A binder for this site on a MerR family transcriptional regulator from Bacillota has to reconcile two kinds of chemistry. Loops present backbone groups and small polar side chains, which give up water when covered, while aromatic and aliphatic side chains nearby offer nonpolar surface.

Target sequence: MQYTIKEVAEKVELTPHTLRYYENEGLLPYILRDTNGNRVFSDTNVEWLRFVKCLRDTSMPISEMRHFVNLSMQGDDTVPERMEILYQHRENLEKKLKEMSIYLNNINNKIEHYESCNIDVSKGKYKD

Starting design, a 75-residue minibinder: MKEPVIDGLVEQYSKRLPGASEALIRRHVREMVEARLAAGDLSFDDNGRLLVAESAQKNTFSWFVRVNKQIRAEA

Predicted structure:
């Protein structure tokens, strides 16, 4: 399939504005344009865009993503370097997940505290 | 019809490969676009819309990588 920018944006749950931003920042492989200047997205572009969205949603810096794309455009010889980038990103994400788990546990402990204080929130009475 | 397609790619390659001359980039981009048109991987409809053949939809990245390698090797 080939897609317009509007069709791709809906498909990957982004806005056309965000897609143009990603392109301008060098985060997308080359995008074909027709004689009227309209972008033509291939299935390969859509797969790549899903990956870029994943990296952004997990907070990879723009400059690091651009470096990854530049390496990808150099061919398979750069696969080890690209894997190192992803290994470091995975480590960072795992650390964030652990931190979030700790915060969730703290919230659960607070909820349990209020539940144990013989409090009826609907009645407006509680110890702390 | 192909010149706007070539111009768009040249702009993108120039941003990514600033050490390569525009003439070098344009030569390799033109050769690739012309090859894709001759092979039927790319075509134009009556309105000038660029069509990517269904059989080529998964190959477009490899076209761009090959051009990138050619430009880097010669630059």
């Amino acid at each position: 399939m080939q897609y317009t920018i509007k069709e791709v944006a809906e498909k990957v749950e982004l806005t056309p504005h965000t897609l143009r931003y990603y392109e301008n920042e060098g985060l997308l492989p080359y995008i074909l344009r027709d004689t009227n200047g309209n972008r033509v997205f291939s299935d390969t572009n859509v797969e790549w865009l899903r990956f870029v969205k994943c990296l952004r949603d997990t907070s990879m810096p723009i400059s690091e993503m651009r470096h990854f794309v530049n390496l990808s455009m150099q061919g398979d010889d750069t696969v080890p370097e690209r894997m190192e980038i992803l290994y470091q990103h995975r480590e960072n994400l795992e650390k964030k997940l652990k931190e979030m788990s700790i915060y969730l546990n703290n919230i659960n402990n607070k909820i349990e505290h209020y539940e144990s204080c013989n409090i009826d929130v609907s009645k407006g009475k509680y110890k702390d | 019809m192909k010149e706007p397609v070539i111009d768009g790619l040249v702009e993108q390659y120039s941003k990514r490969l600033p050490g390569a001359s525009e003439a070098l980039i344009r030569r390799h981009v033109r050769e690739m676009v012309e090859a894709r048109l001759a092979a039927g991987d790319l075509s134009f409809d009556d309105n000038g819309r660029l069509l990517v053949a269904e059989s080529a939809q998964k190959n477009t990245f490899s076209w761009f990588v090959r051009v990138n390698k050619q430009i880097r090797a010669e630059a």

All structures and mutation effects were computed, not measured. Each mutant was built from and compared with the incumbent, the best design up to that point.

## Positions 1 and 13

Versus the incumbent, M1->R/Y13->F was predicted to bind about equally well. At the binder's N terminus, R1 replaced nonpolar contact with target T35 by a backbone hydrogen bond. In helix 1, F13 lay against target Y30 as tyrosine had, suggesting that the hydroxyl was dispensable. Neither mutation was kept.

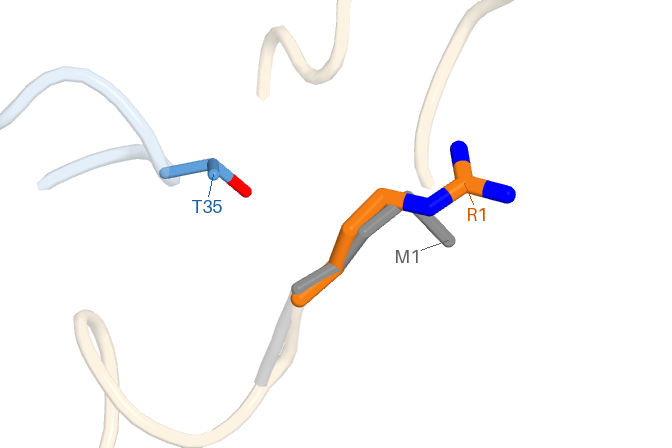
M1->R beside target T35, with the old side chain gray, the new one orange and target residues blue. Dashes in these pictures mark polar contacts in a single prediction; the text follows the consensus of the predictions, so the two can differ.

## Asparagine at 50

For L50->N, the model expected binding to fall. Leucine, on binder strand 2, had rested against target L32 and D34. Asparagine gave up both for contact with target V40 and new hydrogen bonds to target Q2 and the R33 backbone. These apparently did not repay the lost hydrophobic contact, and leucine stayed.

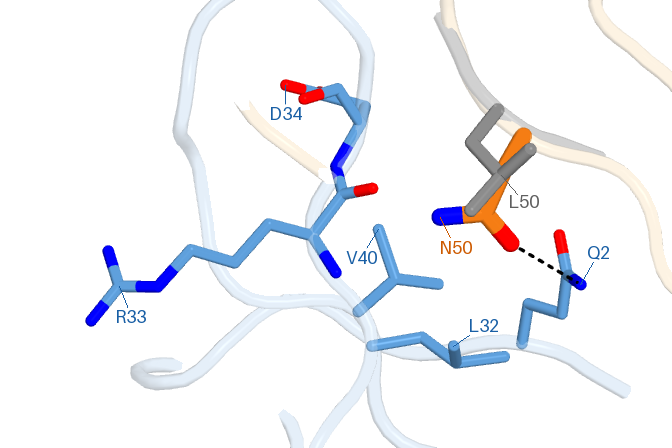
L50->N with target Q2, L32, R33, D34 and V40.

## Methionine at 50

In the predictions, L50->M appeared to compromise binding and was dropped. Methionine preserved the contacts with target L32 and D34 and the backbone bond to Q2, although binder Q57 lost its hold on target S42 and D43. Hydrophobicity alone seemed insufficient, and leucine's branched shape may have fitted better.

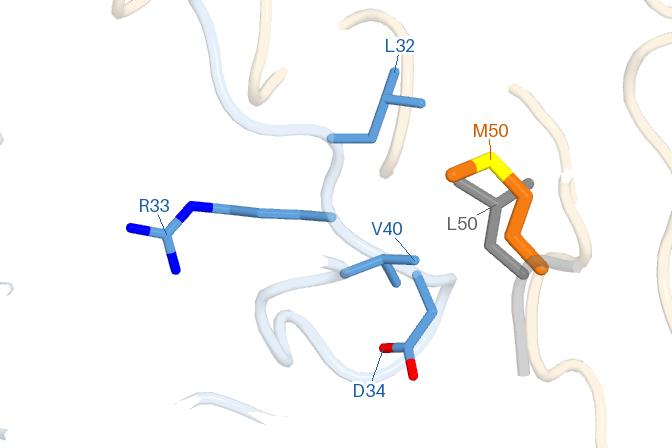
L50->M with target L32, R33, D34 and V40.

## Positions 13 and 61

The predicted effect of Y13->F/F61->M was stronger binding, and this mutant became the incumbent. F13 again met target Y30. In helix 3, M61 still touched target P29 and T44 but exchanged S72 and M73 for W48, while binder N68 gained a hydrogen bond to target Y30. Flexible methionine may have suited this recess better than a rigid ring, though neither mutation was tested alone.

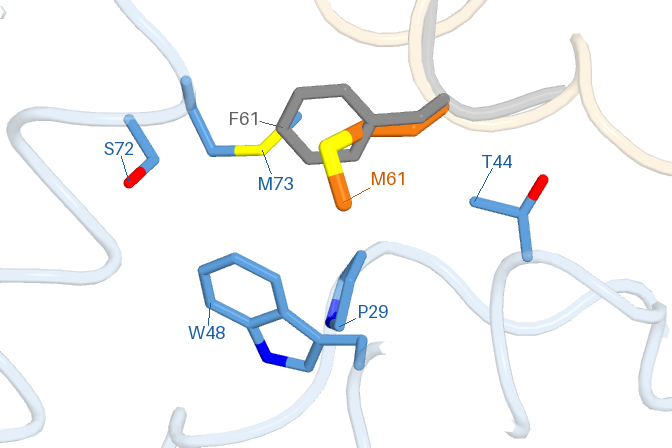
F61->M with target P29, T44, W48, S72 and M73.

## Positions 49 and 75

Against the incumbent, R49->N/A75->Q was predicted to bind better, and both mutations were carried forward. On strand 2, arginine had grazed target D34, and asparagine grazed D34 and N36. The binder's C-terminal residue made no lasting target contact in either form. The contacts did not explain the gain.

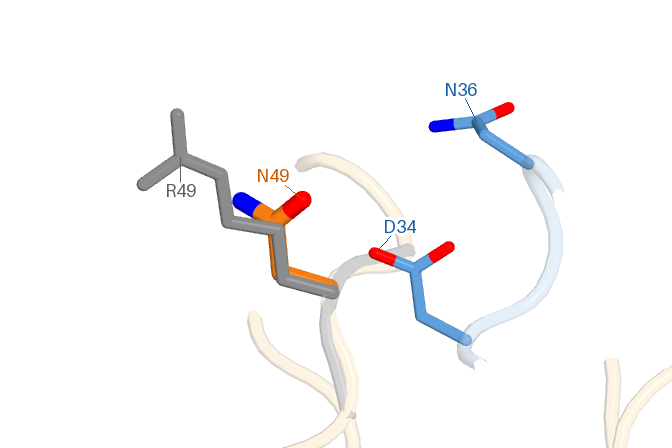
R49->N with target D34 and N36.

## Position 8

With G8->N, binding was expected to rise, and the mutation was adopted. Glycine in helix 1 had made no stable target contact, whereas asparagine reached target R33. Binder N47 and G48 also gained backbone hydrogen bonds to target N36 and T35, respectively. The added side chain plausibly helped seat the binder against this loop, and replacing glycine may have steadied the helix.

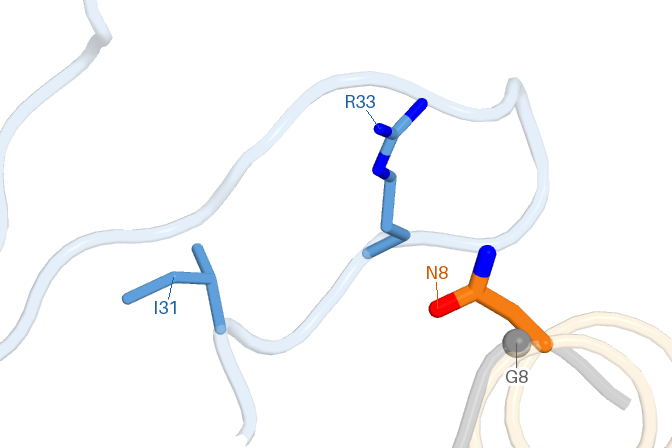
G8->N with target I31 and R33.

## Positions 57 and 68

Q57->R/N68->Q appeared to weaken predicted binding and was rejected. Q57, in the loop before helix 3, had fitted among target M1, Q2, S42 and D43, hydrogen bonding to the M1, D43 and T44 backbones. Arginine lost most of these bonds. In helix 3, Q68 kept the bond to target Y30 and added one to the M73 backbone. The contacts pointed to position 57, but the pair could not establish this.

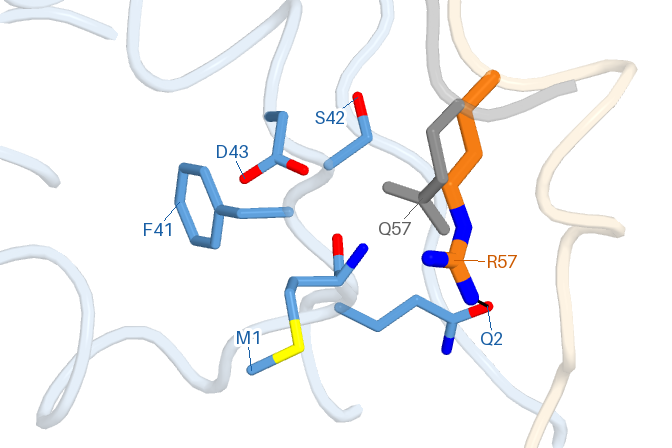
Q57->R with target M1, Q2, F41, S42 and D43.

## Alanine at 50

The computed effect of L50->A was much weaker binding, so it was discarded. Alanine retained the backbone bond to target Q2 and contact with D34 but could not reach L32, which also lost contact with binder L9. Truncation probably left a gap in this hydrophobic cluster.

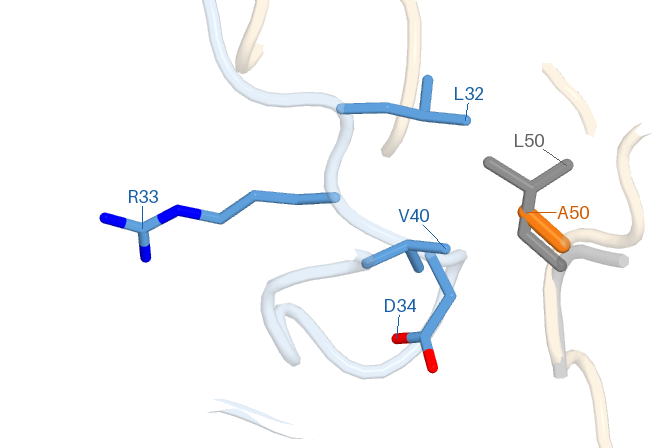
L50->A with target L32, R33, D34 and V40.

## Glutamate at 57

Relative to the incumbent, Q57->E was predicted to bind worse and was not kept. Glutamate still hydrogen bonded to the target M1 and D43 backbones, but lost the bonds to T44 and placed a negative charge beside D43. Because it is nearly the same size as glutamine, charge repulsion and the missing amide donor were plausible causes.

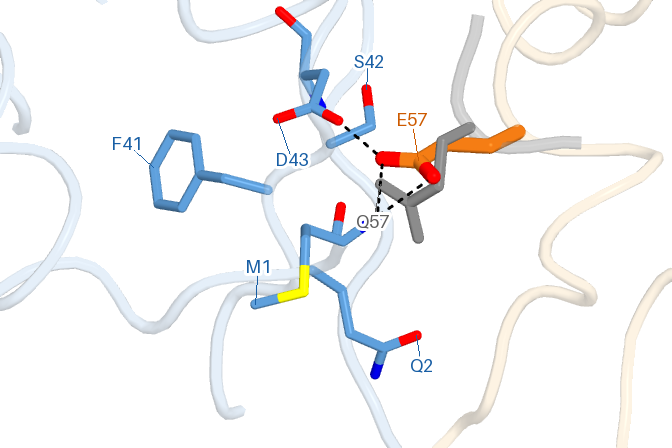
Q57->E with target M1, Q2, F41, S42 and D43.

## Positions 4 and 54

For P4->T/E54->L, the model expected binding to fall sharply, and the incumbent stood. T4 in helix 1 touched target T35 as proline had. In the loop after strand 2, L54 removed a like-charge pairing with target D43 but also forfeited a hydrogen bond to the target M1 backbone. That bond may have outweighed the repulsion, although an effect of losing proline could not be excluded.

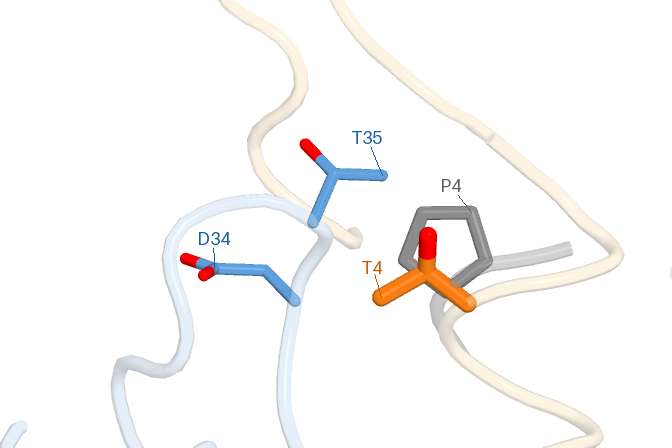
P4->T with target D34 and T35.

## Position 52

V52->P appeared to compromise predicted binding severely and was rejected. Valine on strand 2 had made a backbone hydrogen bond to target Q2. The mutant could not be placed reliably on the target, so its contacts were unknown. Proline lacks an amide hydrogen and restricts the backbone, either of which could have disrupted this strand.

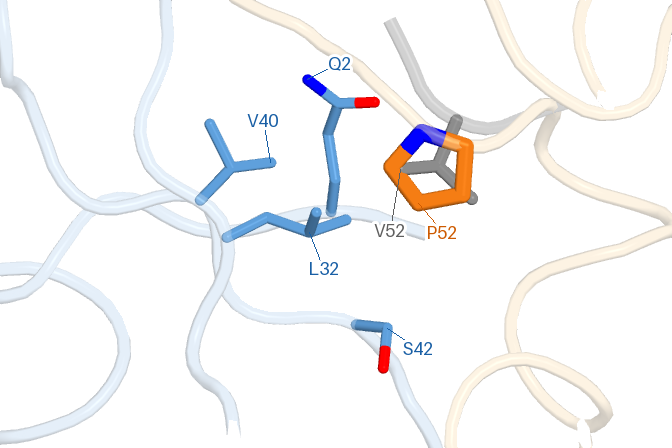
V52->P laid onto the earlier design's pose, with target Q2, L32, V40 and S42.

## Positions 51 and 64

The expected effect of L51->F/F64->Q was far weaker binding, and both were dropped. F51 on strand 2 made fuller contact with target Q2 than leucine had. In helix 3, F64 had bridged target Y30 and L32, whereas glutamine touched Y30 and M73 and left L32. Putting an amide on this nonpolar patch was a plausible cost, though it was not separated from the change at 51.

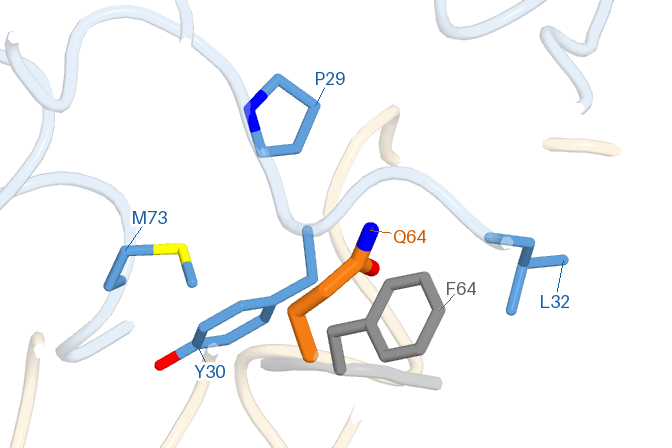
F64->Q with target P29, Y30, L32 and M73.

## Methionine at 68

Compared with the incumbent, N68->M was predicted to bind worse, so asparagine remained. Methionine lay against target Y30 and M73 but lost the hydrogen bond to Y30. With no other contacts altered, the polar interaction seemed worth more than added nonpolar surface.

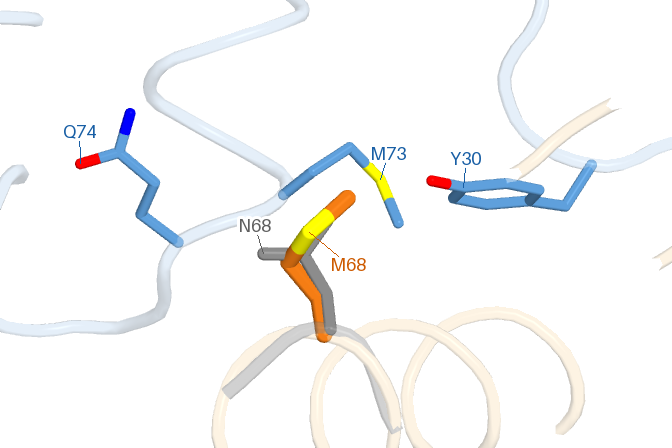
N68->M with target Y30, M73 and Q74.

## Arginine at 57

For Q57->R alone, binding was expected to fall steeply, and the mutant was discarded. Arginine retained only contact with target M1 and a backbone bond to T44, and binder E54 lost its bond to target M1. No salt bridge to target D43 formed, suggesting that the site required glutamine's size and neutral amide. The milder loss with Q57->R/N68->Q hinted that Q68 had partly compensated.

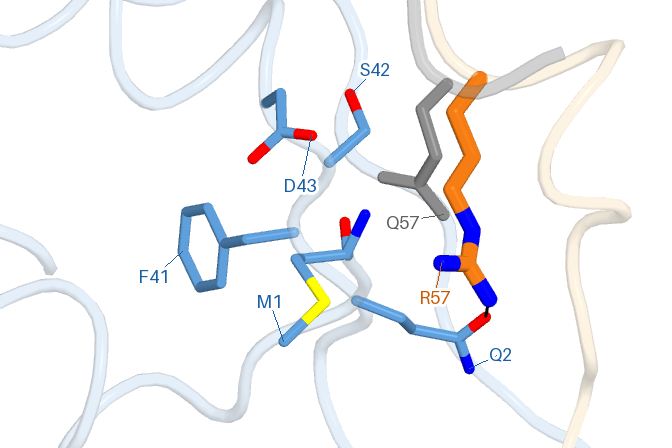
Q57->R with target M1, Q2, F41, S42 and D43.

## Positions 42 and 68

L42->V/N68->T appeared to reduce predicted binding and was not adopted. On strand 1, valine lost leucine's marginal contact with target L32. T68 only brushed target Y30, M73 and Q74, without the Y30 hydrogen bond. This agreed with the result for methionine at 68, although V42 may have contributed.

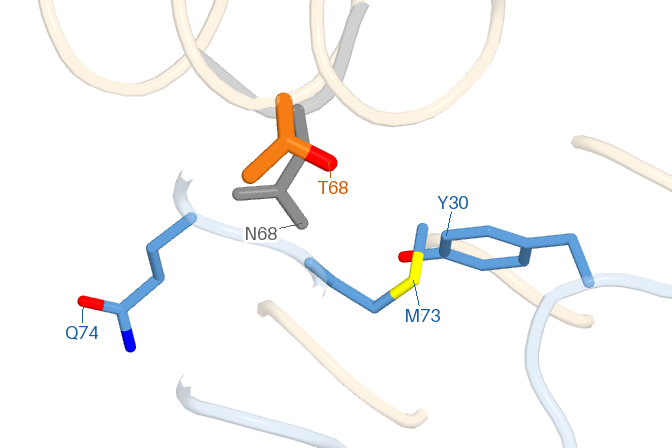
N68->T with target Y30, M73 and Q74.

## Positions 44 and 50

The predicted effect of F44->W/L50->Q was much weaker binding, leaving the incumbent unchanged. W44 on strand 1 lost phenylalanine's slight contact with target T35. Q50 touched target D34 and V40 but lost L32 and the backbone bond to Q2. Hydrogen bonds to the target T35–N36 loop from binder N47 and G48 vanished, while N49 formed new ones to T35. The result fitted a preference for leucine at 50 without isolating it.

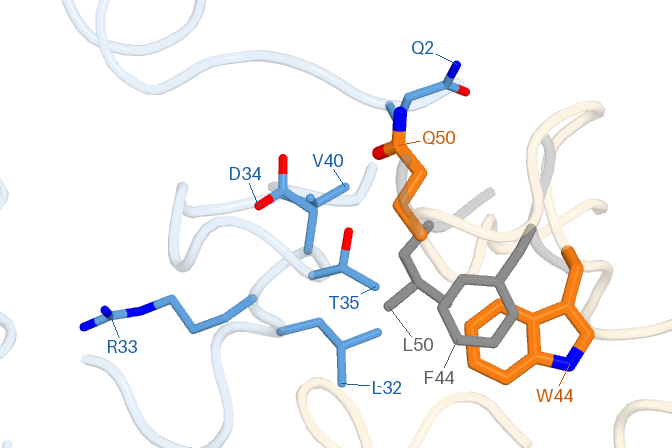
F44->W/L50->Q with target Q2, L32, R33, D34, T35 and V40.

## Final design and site preferences

The best design carried G8->N/Y13->F/R49->N/F61->M/A75->Q. It was predicted to bind far better than the starting design, with a confidently modelled interface.

Final sequence: MKEPVIDNLVEQFSKRLPGASEALIRRHVREMVEARLAAGDLSFDDNGNLLVAESAQKNTMSWFVRVNKQIRAEQ

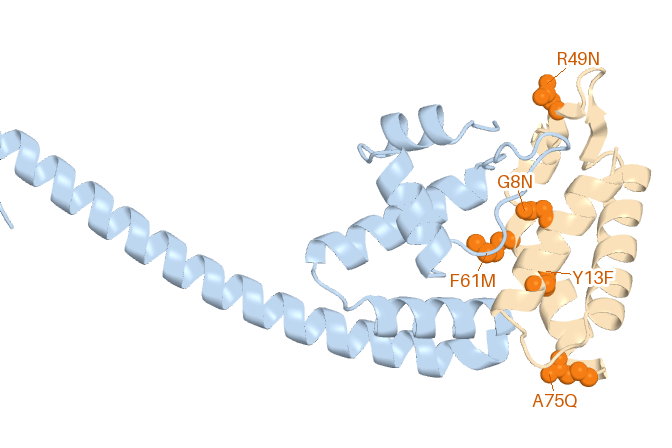
The final complex, with the target pale blue, the binder pale orange and side chains that differ from the start as orange spheres.

The predictions favored nonpolar cover for target Y30 and L32, supplied by binder L9, F13, L50 and F64, with leucine preferred at 50 to every alternative tried. Methionine at 61, against target T44, W48 and M73, was favored in combination with F13. Neutral amides suited three binder positions: N8 against target R33, Q57 among the target M1, D43 and T44 backbones, and N68 bonded to target Y30. Strand 2 contributed backbone hydrogen bonds, from G48 to target T35 and from L50 and V52 to target Q2.

The predictions argued against either charge at 57, proline at 52, a small or polar residue at 50, and loss of the Y30 hydrogen bond at 68. On the weaker evidence of paired mutations, they also favored retaining P4, E54 and an aromatic ring at 64.